Scientist: The target is an HPt domain-containing protein from Aliivibrio, possibly just one domain of it, and the binder is an antibody Fv.

Target sequence: MINIEMLDDMFGGDKEITQQLFELYLEENATTGDIILTQYESNDLSALFHTSHTLSGALGNLCEMDILPKIKEIEAAAKTENTPNKETIDTVIEGLNKIKEQMRNHLSS

Starting design: VH: QLQLQESGPGLVKPSETLTLTCTVSGGSDDGIGEAYVWIRQPPGKGLEWIGHILASEITNYNPSLKSRVTVSVDTSKNQFSLKLNSVAATDTALYYCARSWKDGNKKLKEIWGQGTLVTVSS VL: QSALTQPASVSGSPGQSITISCTGTSSDVRNLDYVSWYQQHPGKAPELMIYKVSKRASGVSDRFSGSKSGNTASLTISGLQAEDEADYYCSSYLPGAIKVFGGGTKLTVL

This is the structural model for those sequences.
């Protein structure tokens, strides 16, 4: 989940910046969970590494703290050409859906 | 234990580009929401925020400097850099780098380097 | 001029309390809920003392406290000590997460 209070602290409470960051994330990552699943199922570890690496940076910058360690596990396994645990993949995909819902709820409020 | 150290030239000629590098050492990274910051202080004067870069390379700059400044980060080397184009005597200052983040207890942490003096001399 | 105004200097005697003010002078200073205070001893880098108006940074004495009222933030130092003699800067944000510092206040302990 995104820690919105920490994110606000980083940007001095500027809600327009937070809104713009969420809109940019959703534009770029609304389907990233589906992409990860496809890459995992096809055992495309090179693509999975690049996708998880980019996602880790994006969520780290948004003060995500719950699933980020699991994304880094996927990244580390893929970097050394090892298949990540299915449980880790499923946790990340579920977490990404919850983050997407969190952001959409925040933008509509 | 975490330390920041500025490096770069102490003397720069007018109209040239100032480049400074900040090396981050001595710490394990338990934090999140990291920002890498440049601040300056002209001799005998106050602090002026130059800008910052996040680990994702999102940047924000002081509007008075924005046309001349670039900040970059190289996380593989634990370094970040400042470039300031077309320097003038008014750019003479003590330049600080700093790192800001939230620790494992979600408390704000901020560590500054000792500063490096840059003189612009014609 | 800075968007944040501080007195140029304040003074006090050991054991007294003093207050340093920081006033937003621009309509662009949107949120004094994110005021920070820095202490700078001569020849040293600034150190963060207070953030988000009233939260003390790790290791900062409870003699240091922060508050705000209207468009003015305040740093209060109680039980003044010789080592409190330093320059003090407030900071806040302009729109676009642009950080600004006040002009600084020189505290003299007499």
């Amino acid at each position: 989940m995104i820690n919105i209070e920490m994110l606000d602290d980083m940007f001095g409470g500027d809600k327009e910046i937070t809104q713009q960051l969420f809109e940019l994330y959703l534009e770029e990552n609304a389907t990233t969970g589906d992409i990860i699943l496809t890459q995992y199922e096809s055992n495309d570890l090179s693509a999975l590494f690049h996708t998880s690496h980019t996602l880790s940076g994006a969520l780290g910058n948004l003060c995500e703290m719950d699933i980020l360690p699991k994304i880094k596990e996927i990244e580390a396994a893929a970097k050394t050409e090892n298949t990540p645990n299915k449980e880790t993949i499923d946790t990340v995909i579920e977490g990404l859906n919850k983050i997407k819902e969190q952001m959409r709820n925040h933008l509509s409020s | 234990q975490l330390q920041l150290q500025e490096s770069g030239p102490g003397l720069v000629k007018p109209s040239e580009t100032l480049t400074l590098t900040c090396t981050v050492s001595g710490g394990s990274d338990d934090g999140i929401g990291e920002a890498y910051v440049w601040i300056r202080q002209p001799p005998g004067k106050g602090l002026e925020w130059i800008g910052h870069i996040l680990a994702s390379e999102i940047t924000n700059y002081n509007p008075s400097l924005k046309s001349r400044v670039t900040v970059s980060v190289d996380t593989s080397k634990n370094q970040f850099s400042l470039k300031l184009n077309s320097v003038a005597a008014t750019d003479t200052a003590l330049y600080y780098c700093a790192r800001s983040w939230k620790d494992g207890n979600k408390k704000l942490k901020e560590i500054w380097g000792q500063g490096t003096l840059v003189t612009v001399s014609s | 001029q800075s968007a944040l105004t501080q007195p140029a200097s304040v003074s006090g005697s050991p054991g007294q309390s003093i207050t340093i003010s920081c006033t937003g002078t621009s309509s662009d200073v949107r949120n004094l809920d994110y005021v920070s205070w820095y202490q700078q001893h001569p020849g040293k880098a600034p150190e963060l003392m207070i953030y988000k108006v009233s939260k003390r940074a790790s290791g900062v004495s409870d003699r240091f406290s922060g508050s705000k009222s209207g468009n003015t933030a305040s740093l209060t130092i109680s039980g003044l000590q010789a080592e409190d003699e330093a320059d003090y800067y407030c900071s806040s944000y302009l729109p676009g997460a642009i950080k600004v510092f006040g002009g600084g206040t020189k505290l003299t302990v007499l």

How does the design sit?

Colleague: Every structure and binding effect here comes from computational prediction, not measurement. Binder residues carry HC or LC, for heavy or light chain, and unprefixed residues are the target's. Numbering runs sequentially along each chain.

HC Ile32 rests against Cys63 and Met65, HC Leu54 against Met10 and Phe11, and HC Ser56 against Asn61. HC Lys102 and HC Lys106 both reach Met6. Asp9 forms salt bridges with HC Lys102 and LC Lys52 and a hydrogen bond with LC Tyr34, while CDR-L3 meets Phe11, Gly12 and Asp14.

Scientist: With that as the baseline, what does HC S56F in CDR-H2 do?

Colleague: Predicted affinity is far higher, and this becomes the baseline. Where serine touches Asn61, phenylalanine reaches Leu21, Leu24, Tyr25, Ala58 and Leu62. Covering that largely hydrophobic helical patch probably explains the gain. HC Lys102 and HC Leu108 also pick up Met10.

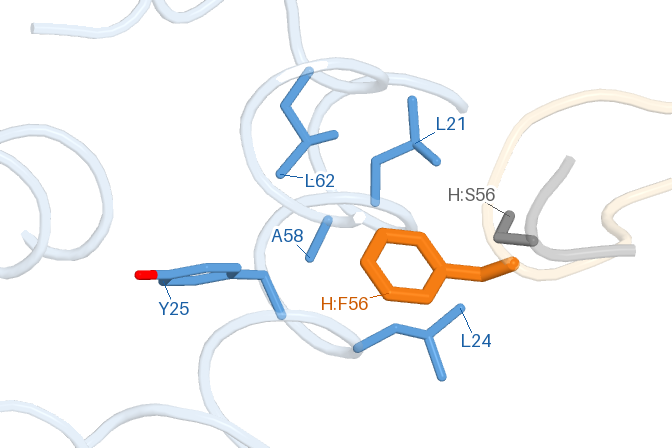
HC S56F near target Leu21, Leu24, Tyr25, Ala58 and Leu62, with the old binder overlaid on the new pose, the old side chain gray, the new orange and target residues blue. The close-ups each come from a single predicted structure, whose polar contacts are dashed; the text counts only contacts that most of the models share.

Scientist: What about HC I32F in CDR-H1 with HC F56T?

Colleague: That is a poorer predicted binder. HC Phe32 adds Leu68 to the isoleucine's contacts, but HC Thr56 gives up the hydrophobic patch for Asn61. That retreat is the likely cost, though the round doesn't separate the mutations.

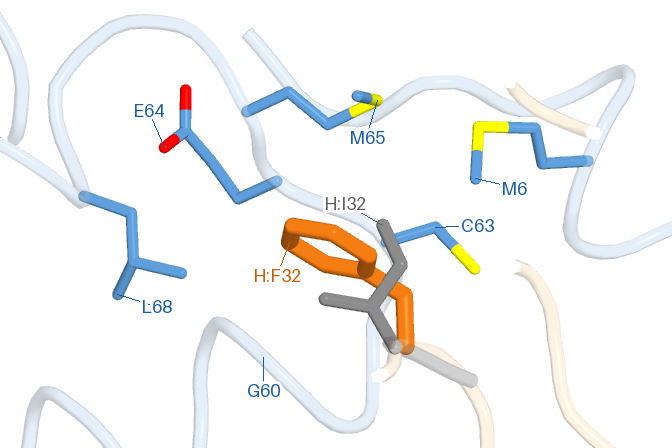
HC I32F beside target Met6, Gly60, Cys63, Met65 and Leu68.

Scientist: And HC L108F in CDR-H3 with LC Y93H in CDR-L3?

Colleague: Predicted affinity is far lower. HC Phe108 touches Met10, as leucine does. LC His93 keeps the tyrosine's contact with Gly12 but loses Phe11, as does LC Ala97. Uncovering Phe11 may matter, but neither mutation can be blamed alone.

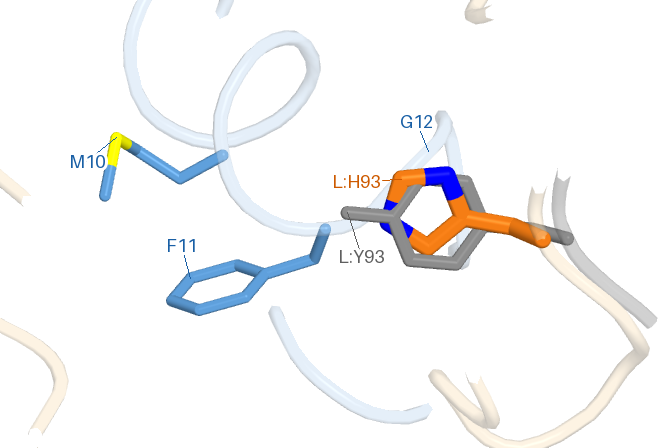
LC Y93H beside target Met10, Phe11 and Gly12.

Scientist: How does HC K106M in CDR-H3 fare with LC Y93S?

Colleague: The pair makes a poorer predicted binder. Methionine keeps the lysine's partners, Met6 and Met65. The small serine only grazes Gly12, and both it and LC Ala97 lose Phe11. This again suggests that the tyrosine is useful, without isolating it.

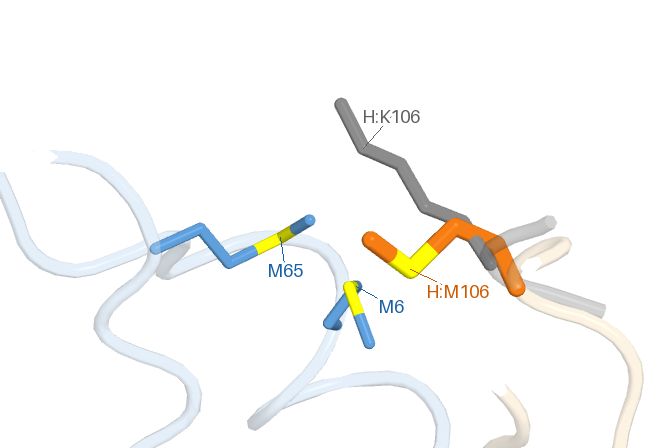
HC K106M beside target Met6 and Met65.

Scientist: What happens with HC K102F, also in CDR-H3?

Colleague: It gives a better predicted binder and joins the baseline. The lysine's salt bridge to Asp9 goes, while the ring keeps Met6 and Met10 and adds Cys63. An aromatic face plausibly suits these sulfur-containing side chains. LC Tyr93 also gains a hydrogen bond to the Met10 backbone, although some contacts elsewhere drop away.

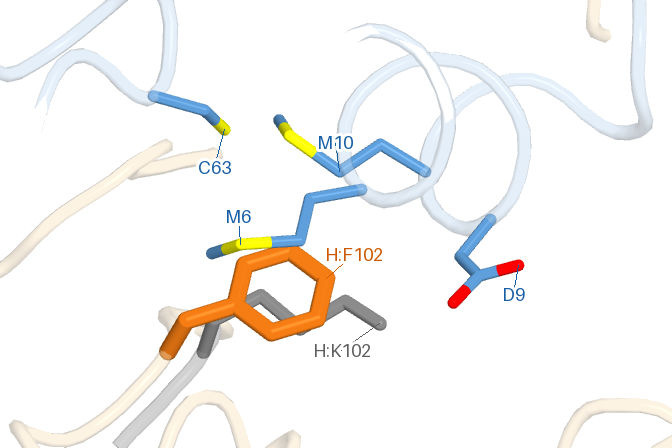
HC K102F among target Met6, Asp9, Met10 and Cys63.

Scientist: And LC Y34F in CDR-L1?

Colleague: Predicted affinity is about the same, so tyrosine stays. Either ring lies against Asp8, Asp9, Gly12 and Gly13, suggesting that the hydroxyl adds little in this baseline.

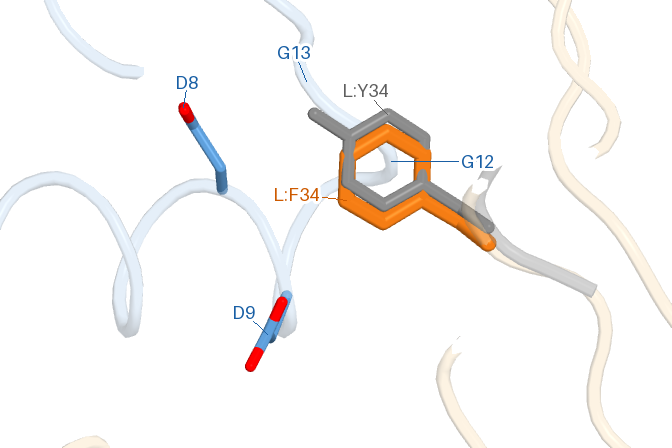
LC Y34F beside target Asp8, Asp9, Gly12 and Gly13.

Scientist: What does HC F102R do?

Colleague: It lowers predicted affinity. Arginine holds Met6 but loses Met10 and Cys63, and its charge brings back no salt bridge to Asp9. LC Lys52 also loses a salt bridge to Glu5. Nonpolar coverage seems to count for more here than charge.

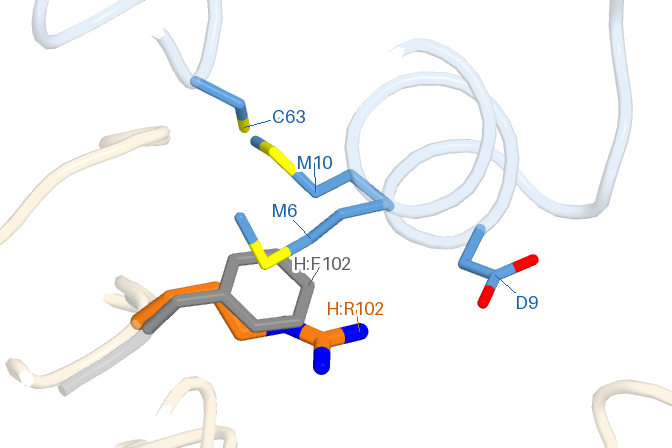
HC F102R with target Met6, Asp9, Met10 and Cys63.

Scientist: And the neighbouring mutation, HC D103I?

Colleague: Predicted affinity is essentially unchanged, and the baseline stands. Aspartate only brushes Met65, and isoleucine finds no lasting partner, as expected for a peripheral position. HC Leu54 loses Phe11 at no evident cost.

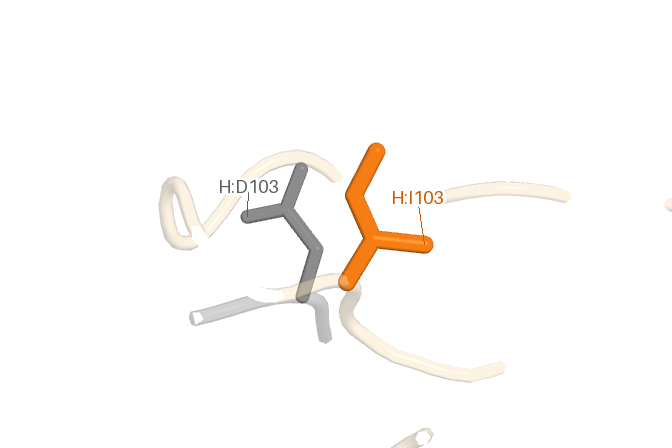
HC D103I, with no target residue near enough to draw.

Scientist: How about HC G31L in CDR-H1 with LC P95H in CDR-L3?

Colleague: It is a comparable predicted binder, and neither mutation is kept. Leucine skims Gly60 where glycine has no stable contact, and histidine, like proline, hardly reaches Asp14. Both appear to sit at the rim.

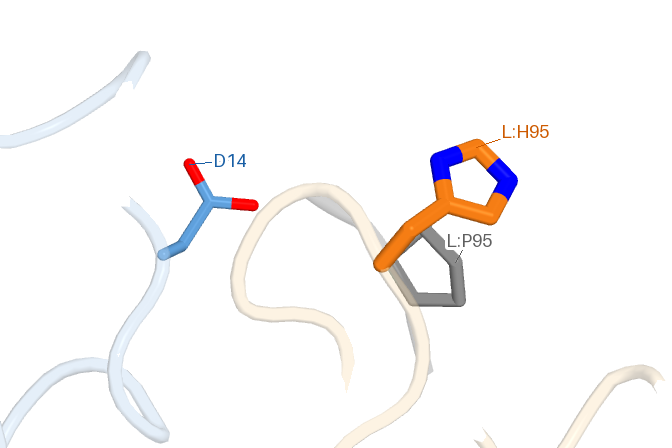
LC P95H near target Asp14.

Scientist: What comes of HC F102I?

Colleague: Predicted affinity is lower. Isoleucine retains Met6 and Met10 but misses Cys63, while LC Lys52 loses its packing against Asp9 and LC Ala97 loses Phe11. Hydrophobicity alone seems insufficient: of the side chains tried here, only phenylalanine extends to Cys63.

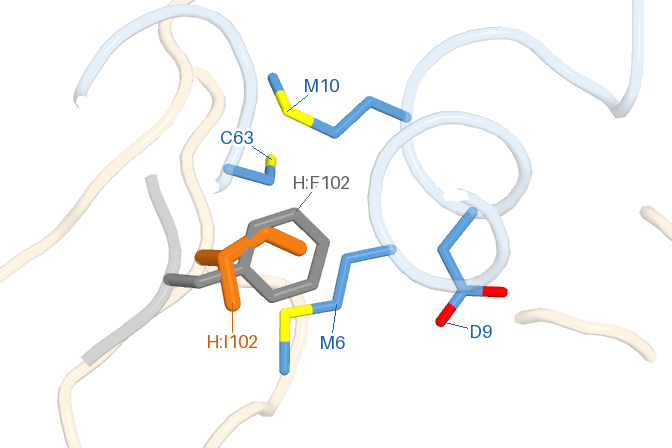
HC F102I with target Met6, Asp9, Met10 and Cys63.

Scientist: What about HC L54I with HC N60I, both in CDR-H2?

Colleague: Together they make a better predicted binder, and both enter the baseline. HC Ile54 keeps the leucine's contact with Phe11 and adds Leu21. HC Ile60 settles against Ile17, which asparagine scarcely meets. Broader hydrophobic contact probably helps, though the credit belongs to the pair.

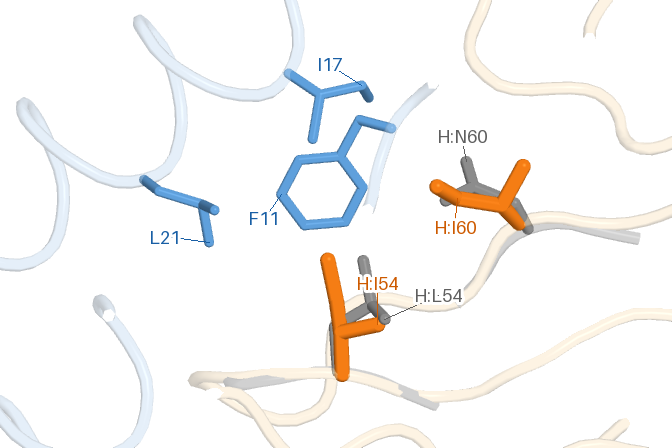
HC L54I and HC N60I beside target Phe11, Ile17 and Leu21.

Scientist: And HC G33N in CDR-H1?

Colleague: The result is a poorer predicted binder. Asparagine preserves the glycine's backbone-to-backbone hydrogen bond with Gly60, touches Met10, Asn61 and Cys63, and hydrogen-bonds to the Asn61 backbone. HC Phe56 gains Ala58, while HC Ile54 loses Leu21. The contacts don't clearly explain the decline.

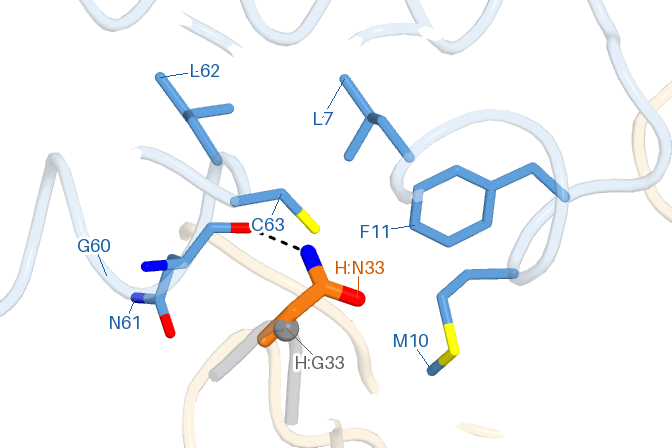
HC G33N among target Met10, Gly60, Asn61 and Cys63.

Scientist: How does HC G33F compare with the baseline?

Colleague: Its predicted affinity is lower too. The Gly60 bond survives and the ring adds Leu7, Met10, Phe11 and Cys63, so contacts again offer no explanation. Perhaps the loop needs glycine's backbone freedom, or a side chain crowds the interface.

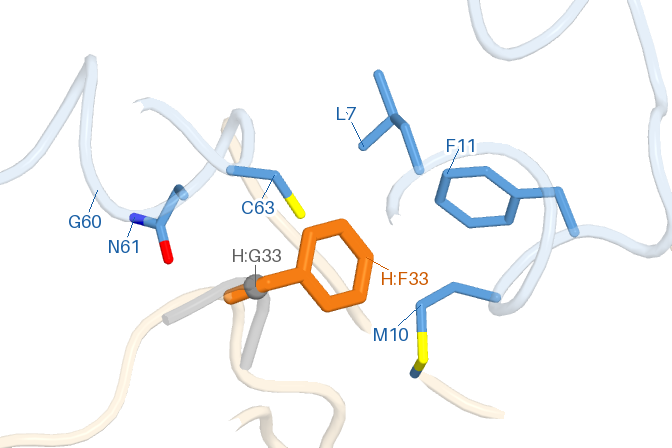
HC G33F among target Leu7, Met10, Phe11, Gly60 and Cys63.

Scientist: And HC G33L with HC F56D?

Colleague: That round yields a far poorer predicted binder. Leucine touches Leu7, Met10 and Cys63 but loses the Gly60 bond. HC Asp56 has no persistent contact, plausibly because a charge is ill suited to the patch the ring covers. HC Ile54 also loses Leu21, and HC Ile58 loses Gln20 and Leu24. Both mutations may contribute.

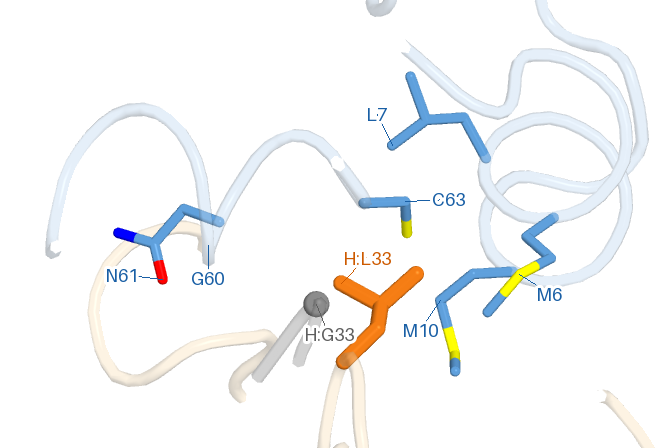
HC G33L among target Leu7, Met10, Gly60 and Cys63.

Scientist: Which design ranks best overall?

Colleague: The one carrying HC S56F, HC K102F, HC L54I and HC N60I. It is a far better predicted binder than the start, and its interface is modelled with confidence.

Final design: VH: QLQLQESGPGLVKPSETLTLTCTVSGGSDDGIGEAYVWIRQPPGKGLEWIGHIIAFEITIYNPSLKSRVTVSVDTSKNQFSLKLNSVAATDTALYYCARSWFDGNKKLKEIWGQGTLVTVSS VL: QSALTQPASVSGSPGQSITISCTGTSSDVRNLDYVSWYQQHPGKAPELMIYKVSKRASGVSDRFSGSKSGNTASLTISGLQAEDEADYYCSSYLPGAIKVFGGGTKLTVL

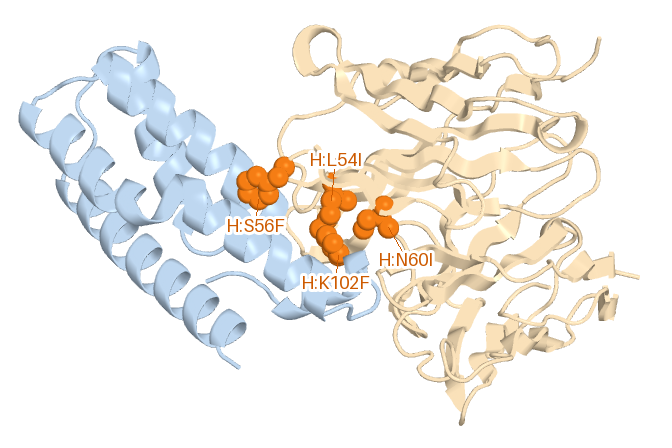
The whole final complex, with the target pale blue, the binder pale orange and side chains that differ from the start as orange spheres.

Scientist: So what does this target want from a binder?

Colleague: The predictions favor aromatic rings on two hydrophobic patches: HC Phe56 against Leu21, Leu24, Tyr25 and Leu62, and HC Phe102 across Met6, Met10 and Cys63. They also favor the branched, nonpolar pair HC Ile54 and HC Ile60 over Phe11, Leu21 and Ile17. Around these, the best design keeps LC Tyr93 on Phe11, a ring at LC position 34 and the salt bridge from LC Lys52 to Asp9.

They disfavor lysine, arginine or isoleucine at HC position 102. Paired mutations also argue against small polar or acidic residues at HC position 56 and against replacing LC Tyr93. Extra hydrophobic bulk at the rim brings no predicted gain, and HC position 33 fares best as glycine, bonded to the Gly60 backbone, even though larger residues touch more of the target.